# Shaping a nanobody against a bacterial YqcC-like protein

A tyrosine on one helix of the target, a bacterial YqcC-like domain-containing protein, sits where CDR1 and CDR3 of the starting nanobody meet. All structures here are computed, and the effects on binding are predictions that no experiment has checked.

Target sequence: MLTYLTRQQLIKLHDELVIAALWSATLPSESAMQSSAPFACDTMAFEQWLQFILIPKMHYLLDSAMPLPKAIAIAPMAEHVWAGKPEFCRIIKTITELDELLSETN

Starting nanobody: EVQLVESGGGLVQPGGSLRLSCAASGFNISSSGWIGWVRRAPGKGEELVAYLRPSVGLTWYADSVKGRFTISADISKNTAYLQMNSLRVEDTAVYYCARNTYDPEDDRVRIYWGQGTLVTVSS

Predicted starting complex, target first:
């Protein structure tokens, strides 16, 4: 059940990023992809980190029946990045629900 | 070893069609991650054109190609395809098959590339 809900939430996040015109056709460089900073904040925008790092990692973990990350607290970053921009409230809610799913795992 | 071998590029007139193929080996294209197409036009950076996540049945297209290009896969042949219709001069580029996946040993997302196939759209 958690696997299904988490997968559905990731698909929803993808769709909302596309609708909001935040889904990028520009790939980060190889060095940007290797950032060790939280949310790769030194090399890419938050929405690019969601697109190119978080979502692929999560799908791999789900498809491989591996442990999901716990309590990674993505929602506070989303609220920071999109502060004062009500057009992104749906994406923030989707991320908040994802955080809640990951916090209740295991 | 992951390998991606593209074919199907060539010269075509504006409004024409081409179908690119990407034969994959060393992994199943039905596995996690995306498989898709990146293009590089002369003097330009890389543009992610389309991808498929077969494990969840999700596709995506860049706005520049939406409605004209269709990505698909034949799992039994471990091959991805890009059907390119209504081609325009600005679609001229080297088209690379690409695959991303997560490496749990390094905790890294990696992108693997093919050699590329040239598509030229010219009257």
């Amino acid at each position: 059940m958690l696997t299904y809900l988490t997968r559905q939430q990731l698909i929803k996040l993808h769709d909302e990023l596309v609708i909001a015109a935040l889904w990028s056709a520009t790939l980060p460089s190889e060095s940007a992809m290797q950032s060790s900073a939280p949310f790769a904040c030194d090399t890419m925008a938050f929405e690019q980190w969601l697109q190119f790092i978080l979502i692929p990692k999560m799908h791999y973990l789900l498809d491989s029946a591996m442990p999901l990350p716990k309590a990674i607290a993505i929602a506070p970053m989303a609220e920071h990045v999109w502060a004062g921009k009500p057009e992104f409230c749906r994406i923030i809610k989707t991320i908040t629900e994802l955080d809640e799913l990951l916090s209740e795992t295991n | 070893e992951v390998q991606l071998v593209e074919s199907g590029g060539g010269l075509v007139q504006p409004g024409g069609s081409l179908r690119l193929s990407c034969a994959a080996s060393g992994f199943n294209i039905s596995s996690s991650g995306w498989i898709g197409w990146v293009r590089r036009a002369p003097g330009k950076g890389e543009e992610l054109v389309a991808y498929l996540r077969p494990s969840v049945g999700l596709t995506w297209y860049a706005d520049s190609v939406k409605g004209r290009f269709t990505i698909s896969a034949d799992i039994s042949k471990n091959t991805a395809y890009l059907q390119m219709n209504s081609l325009r001069v600005e679609d001229t580029a080297v088209y690379y098959c690409a695959r991303n996946t997560y490496d749990p040993e390094d905790d890294r997302v990696r992108i693997y590339w093919g050699q590329g196939t040239l598509v030229t759209v010219s009257s």

Numbering is sequential along each chain and follows no antibody scheme. That tyrosine is target Y60, and binder S32, Y102 and P104 gather around it. Further along CDR3, D107 pairs with target K57, and V109 lies against target M33, I53 and P56. CDR2 reaches target H14, W23 and H59, while the framework covers target A25 and L27. Each design is made from the running best, initially this nanobody, and compared with it.

## 1. Y51R/S55D

Y51R/S55D is expected to make little difference and is not kept. In CDR2, arginine preserves the tyrosine's hydrogen bond to target H14 and still rests against W23, though it no longer hydrogen-bonds there. Aspartate replaces the serine's hydrogen bond to target D63 with a close approach of like charges. A new hydrogen bond from binder R53 to target H59 may offset these costs.

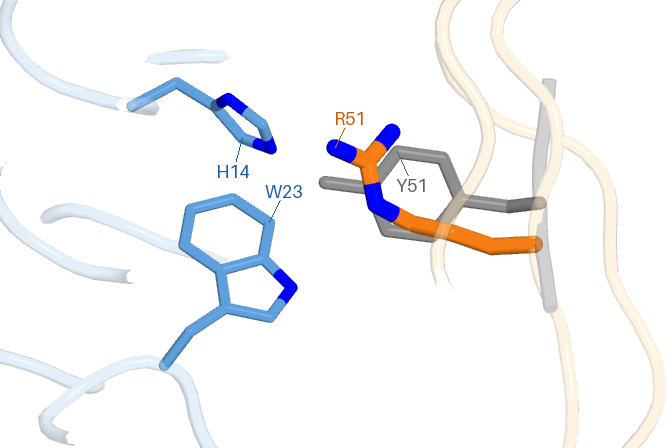
Y51R beside target H14 and W23, with the old side chain gray, the new one orange and target residues blue. In every panel, a dashed line is a polar contact in that particular model; some don't hold up in repeat predictions, and the text doesn't count them.

## 2. S55T/Y102R

S55T/Y102R is expected to hurt badly. Binder Y102 normally lays its ring against target K57, Y60 and L61, and the mutant cannot be placed reliably. Threonine keeps a hydroxyl at position 55, so the likelier culprit is arginine, which would bring positive charge toward the target lysine.

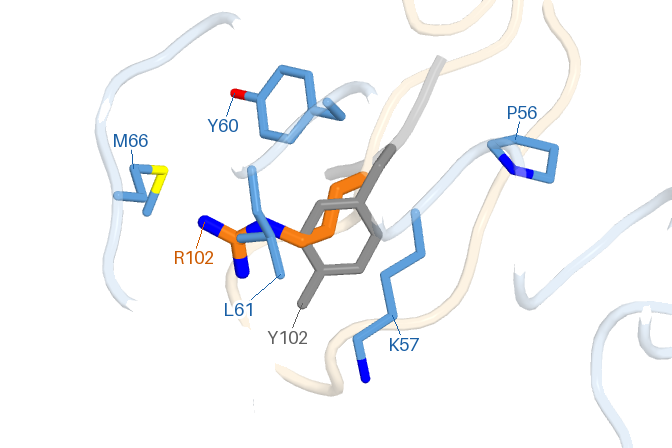
Y102R with target K57, Y60 and L61.

## 3. S55F/V109E

A large loss is predicted for S55F/V109E. Phenylalanine cannot make the serine's hydrogen bond to target D63, and glutamate would put a charge into the greasy patch of target M33, I53 and P56. Burying a carboxylate is costly, but with no dependable model of the complex, that explanation is an inference.

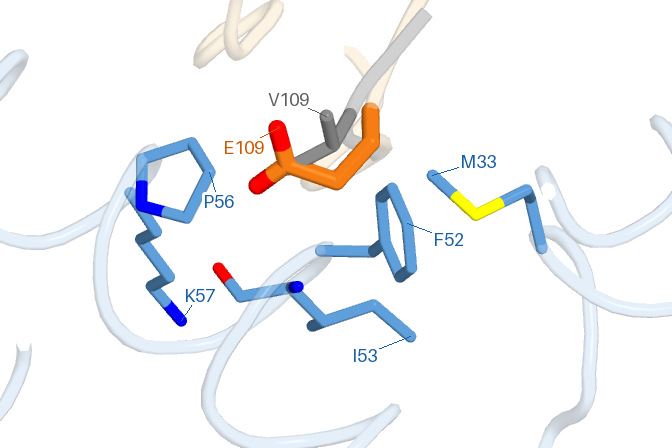
V109E with target M33, I53 and P56.

## 4. N100W/Y102D

N100W/Y102D, both in CDR3, is expected to hurt severely. Binder N100 only grazes target P56, and tryptophan may be too large for that gap. Aspartate meanwhile removes the ring lying against target Y60. No convincing binding mode emerges, and either mutation could be responsible.

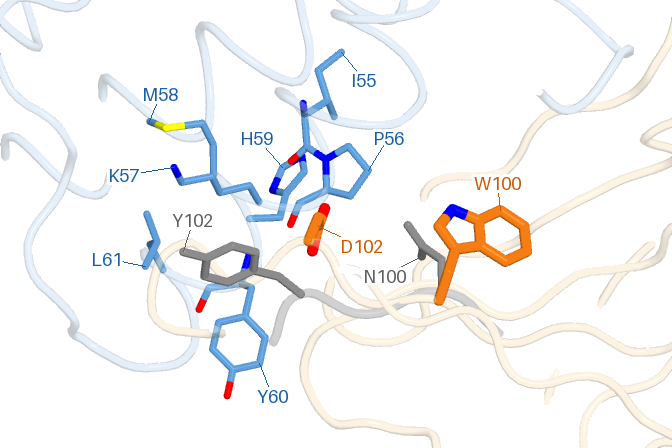
N100W/Y102D laid onto the earlier design's pose, near target P56, K57 and Y60.

## 5. Y102E/V109E

Predicted binding suffers greatly with Y102E/V109E. Both CDR3 side chains originally cover largely nonpolar surface along the target helix running through I53, P56 and Y60. The mutant's position is uncertain, but glutamates there would probably shed water with little in return, even with target K57 nearby.

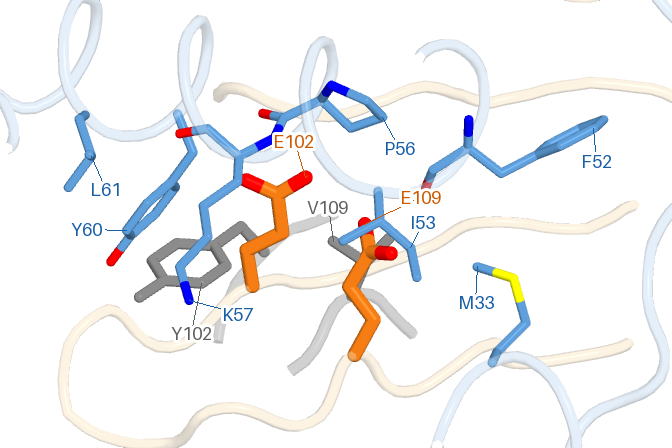
Y102E/V109E with target M33, I53, P56, K57 and Y60.

## 6. S32T/V56I

S32T/V56I is expected neither to help nor to hurt, so the starting nanobody remains the running best. In CDR1, threonine touches target Y60 and D63 just as serine does. In CDR2, isoleucine keeps the valine's contact with target R7 and exchanges target H59 for I11. These conservative mutations seem to amount to an even trade.

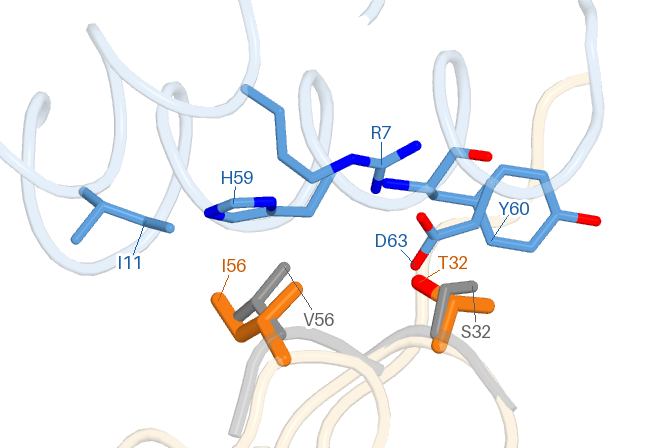
S32T/V56I with target R7, I11, H59, Y60 and D63.

## 7. S55K/Y102D

S55K/Y102D is expected to hurt a great deal. Lysine could in principle pair with target D63, the serine's former partner, but the model offers no trustworthy arrangement to show it. Any such benefit is plausibly outweighed by replacing the aromatic binder Y102 with a short acid.

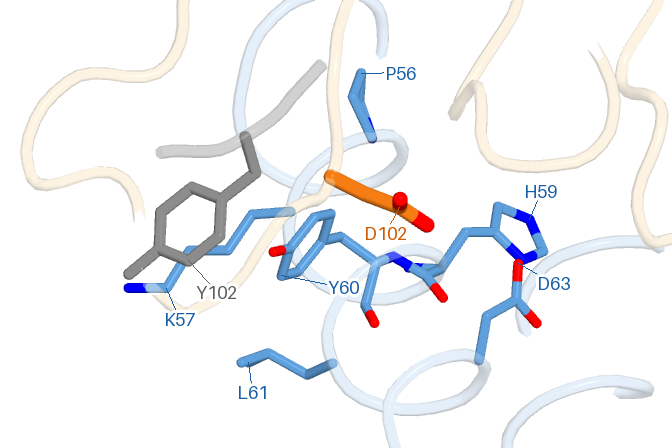
Y102D laid onto the earlier design's pose, near target K57, Y60 and L61.

## 8. Y51F/V109R

With Y51F/V109R, the expected harm is large. Phenylalanine lacks the hydroxyl that binder Y51 offers target H14 and W23, while arginine brings length and charge to the valine's nonpolar seat. The docking is unresolved, but designs with either charge at binder 109 have now fared poorly, suggesting a preference for hydrocarbon.

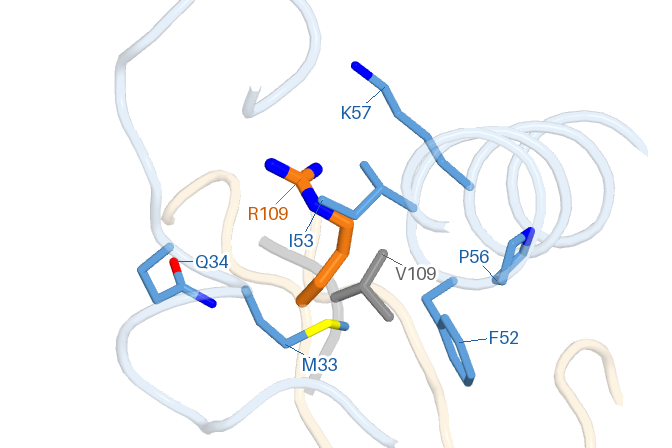
V109R with target M33, Q34, I53 and P56.

## 9. Y102R/V109Y

Y102R/V109Y is expected to hurt. Arginine again removes the ring beside target K57 and Y60. Tyrosine at binder 109 is uncharged but much bulkier than valine, and may fit poorly against target M33 and I53. The modelled complex is too uncertain to confirm either idea.

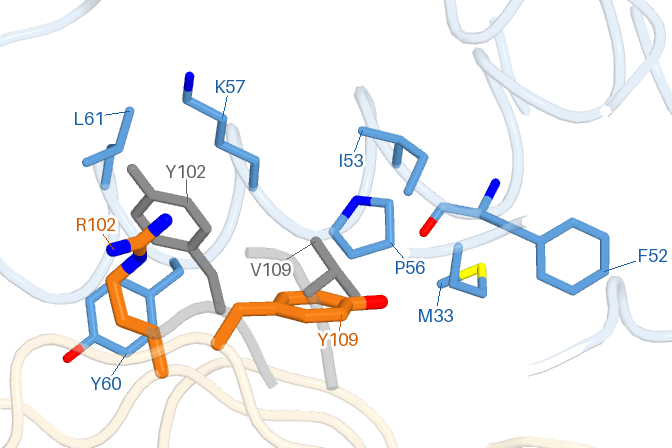
Y102R/V109Y laid onto the earlier design's pose, near target M33, I53, K57 and Y60.

## 10. L58Y/T101W

The prediction for L58Y/T101W is weaker binding. L58 in CDR2 leans on target H14, and T101 in CDR3 just brushes target Y60. Larger rings might crowd these spots rather than fill them, although the mutant settles into no clear orientation in which to check.

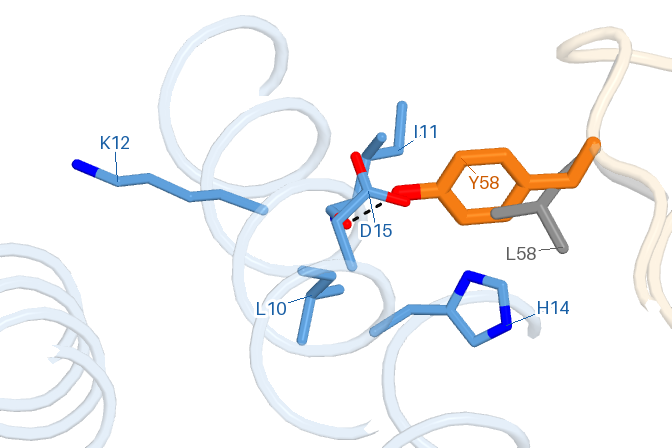
L58Y with target I11, H14 and D15.

## 11. Y102D/R108H

Y102D/R108H is expected to hurt sharply. Besides losing the tyrosine ring, CDR3 gives up the arginine that hydrogen-bonds to the backbone of target Q34 and S35. Histidine is shorter and may not reach that far. The new contacts cannot be read with confidence.

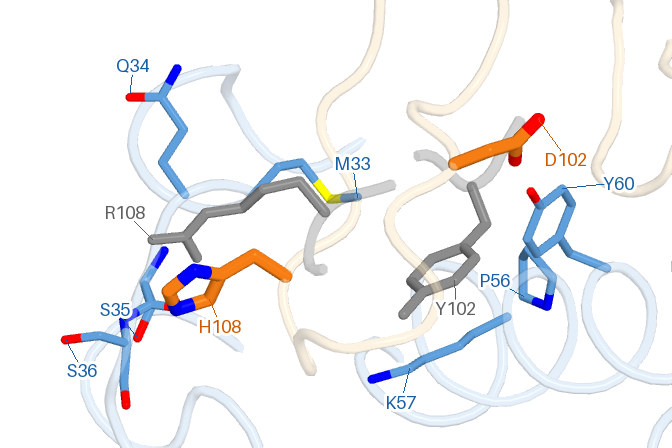
Y102D/R108H with target Q34, S35, K57 and Y60.

## 12. S55Y/Y102D

S55Y/Y102D brings a steep predicted loss. A bulky ring replaces the small serine beside target D63, and the nanobody again lacks a credible placement. Y102D has now fared very poorly with four different partners, which points toward the aspartate, though it is never tested alone.

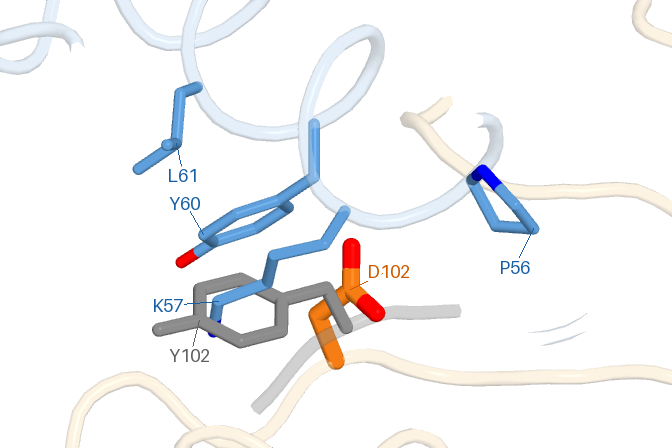
Y102D with target P56, K57, Y60 and L61.

## 13. S32R/D107M

S32R/D107M is expected to hurt greatly. Methionine cannot form the salt bridge that binder D107 makes with target K57, and arginine needs far more room than serine beside target Y60 and D63. Lost charge pairing and crowding are both plausible, and there is no reliable structure to distinguish them.

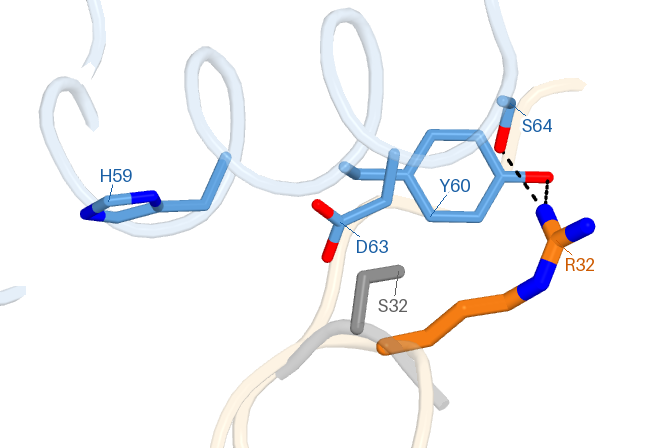
S32R with target H59, Y60, D63 and S64.

## 14. V56R/P104Y

Binding is expected to suffer with V56R/P104Y. The valine lies against target R7 and H59, where another arginine could be repelled. The proline touches target Y60 and M66 and probably also stiffens CDR3. Both readings rest on the old contacts, since the new geometry is poorly defined.

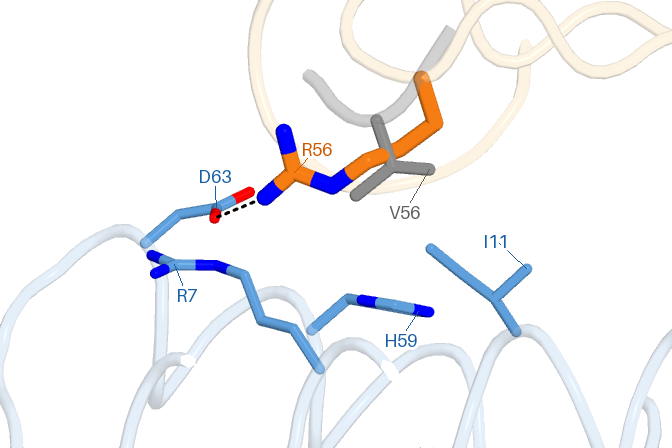
V56R with target R7, I11, H59 and D63.

## 15. Y102A/I111F

Y102A/I111F is expected to do serious harm. Alanine strips away the ring facing target K57, Y60 and L61, while phenylalanine enlarges a CDR3 residue that only skims target L27. No firm binding mode remains. Neither mutation adds charge, so loss of the Y102 ring may be damaging in itself, though I111F could contribute.

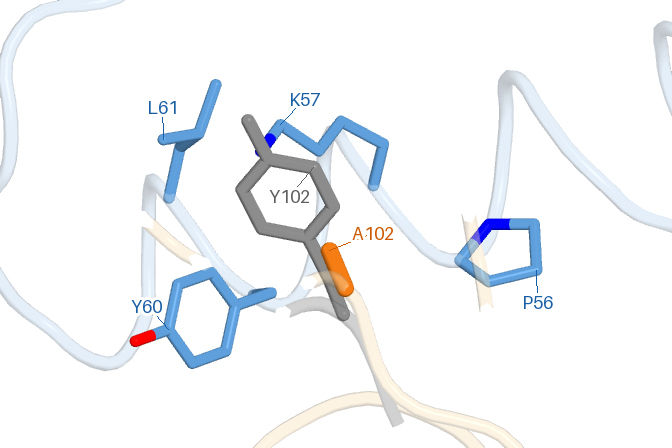
Y102A with target P56, K57, Y60 and L61.

## 16. P54L/R110K

P54L/R110K is expected to help, and this design becomes the running best. Neither position 54 in CDR2 nor 110 in CDR3 touches the target consistently, before or after. Elsewhere, binder S32 gains a hydrogen bond to target D63, binder Y51 loses its bond to target H14, and binder L48 and Y102 slip off target L27 and L61, respectively. These contacts do not explain the gain; altered loop shape is one possibility.

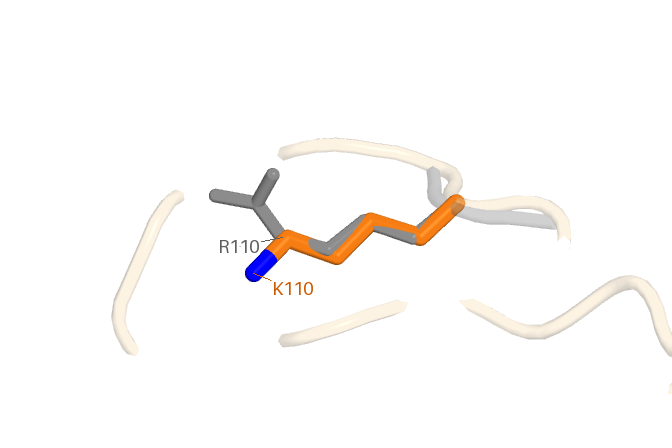
R110K, with no target residue close enough to be drawn.

## 17. R53D/N100L

R53D/N100L is expected to help greatly, and joins P54L/R110K in the running best. Where the CDR3 asparagine only grazes target F52 and P56, leucine sits against both. A nonpolar side chain of similar size suits those rings and plausibly extends the hydrophobic contact made by binder V109.

In CDR2, aspartate gives up the arginine's contact with target H59 and finds no steady partner. Binder Y51 regains its hydrogen bond to target H14, while binder S32 loses its bond to target D63 and binder V56 leaves target R7. Leucine offers the more visible explanation, but the gain belongs to the pair.

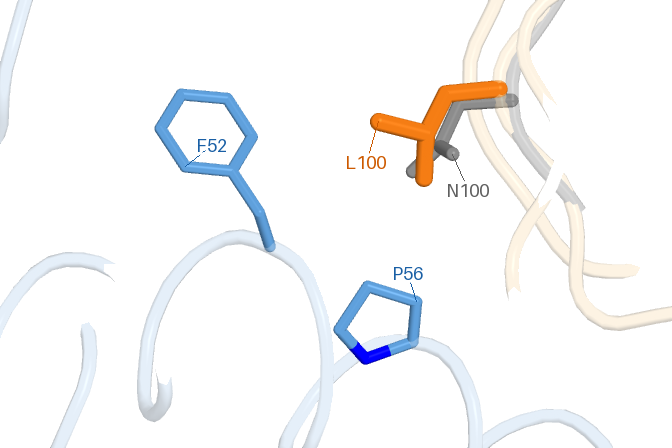
N100L with target F52 and P56.

## 18. Y102W/R108H

Y102W/R108H is expected to hurt and is set aside. Tryptophan keeps the tyrosine's contacts with target K57 and Y60. Histidine still touches target Q34 but loses the arginine's hydrogen bond to its backbone. The salt bridge from binder D107 to target K57 also goes, as do the contacts of binder V109 with target M33 and binder V38 with target L27, suggesting a less well seated CDR3.

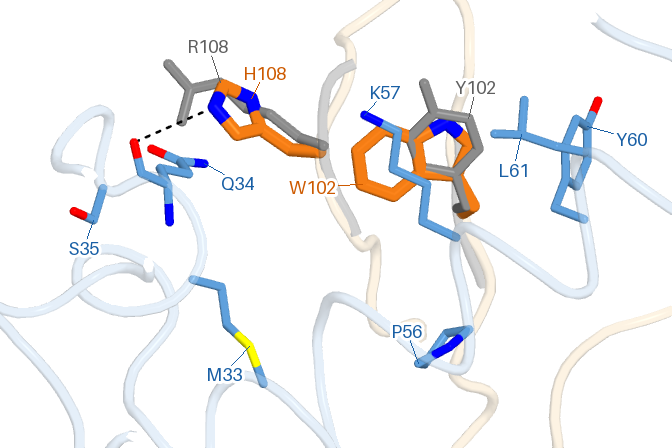
Y102W/R108H with target M33, Q34, K57 and Y60.

## 19. L100M/Y102W

For L100M/Y102W, the expected damage is large. Methionine retains target P56 but loses the leucine's contact with F52. Tryptophan reaches target I53 and P56 as well as K57 and Y60, yet binder P104 leaves target M66 and binder R108 loses its hydrogen bond to target Q34. The larger ring may displace its neighbours, and flexible methionine may fit less snugly, but their effects cannot be separated.

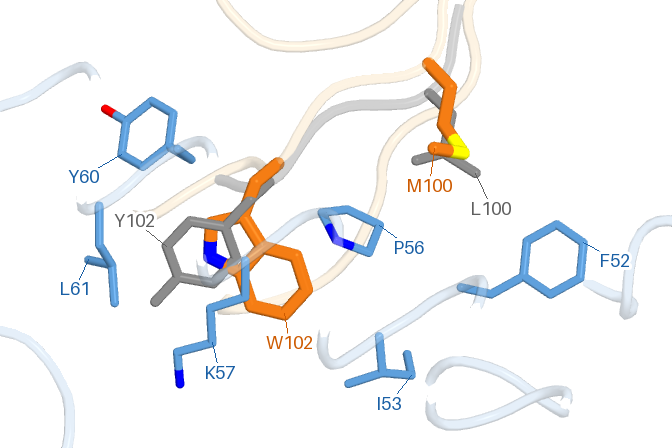
L100M/Y102W with target F52, I53, P56, K57 and Y60.

## What the target asks of a binder

The overall best is design 17, carrying R53D/P54L/N100L/R110K. It is predicted to bind far better than the starting nanobody, with moderate confidence in the modelled interface.

Final nanobody: EVQLVESGGGLVQPGGSLRLSCAASGFNISSSGWIGWVRRAPGKGEELVAYLDLSVGLTWYADSVKGRFTISADISKNTAYLQMNSLRVEDTAVYYCARLTYDPEDDRVKIYWGQGTLVTVSS

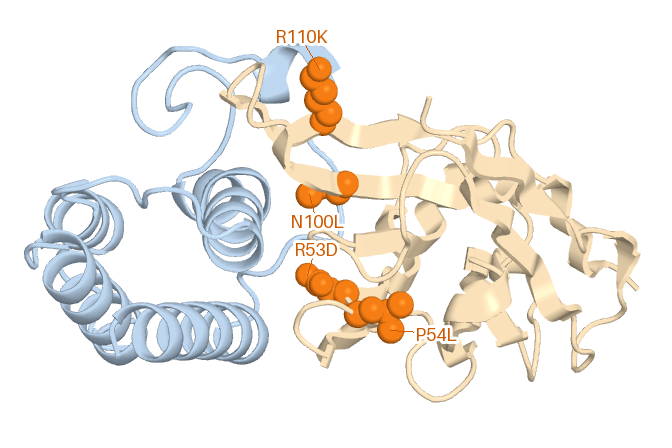
The final complex, with the target pale blue, the binder pale orange and the R53D/P54L/N100L/R110K side chains as orange spheres.

The predictions favor a CDR3 that lays well-sized, largely nonpolar side chains along the target helix: leucine at 100 against target F52 and P56, tyrosine at 102 against target K57 and Y60, proline at 104 against target Y60 and M66, and valine at 109 against target M33, I53 and P56. Polar anchors flank this core, with binder D107 pairing with target K57 and binder R108 reaching the backbone of target Q34.

Around it, the favored design keeps a small residue at binder 32 beside target Y60, and binder Y51 and W60 against target W23. Framework L48 makes a backbone hydrogen bond with target A25, and binder V38, I111 and W113 cover target L27. CDR2 tolerates some change, and binder D53, L54 and K110 belong to the favored combination despite making no steady target contact.

Because every mutation comes in a pair, preferences at single positions remain inferences. With that caution, the predictions argue against charge at binder 102 or 109, against shrinking or enlarging the tyrosine at 102, and against adding bulk or swapping side chains at the expense of the polar anchors.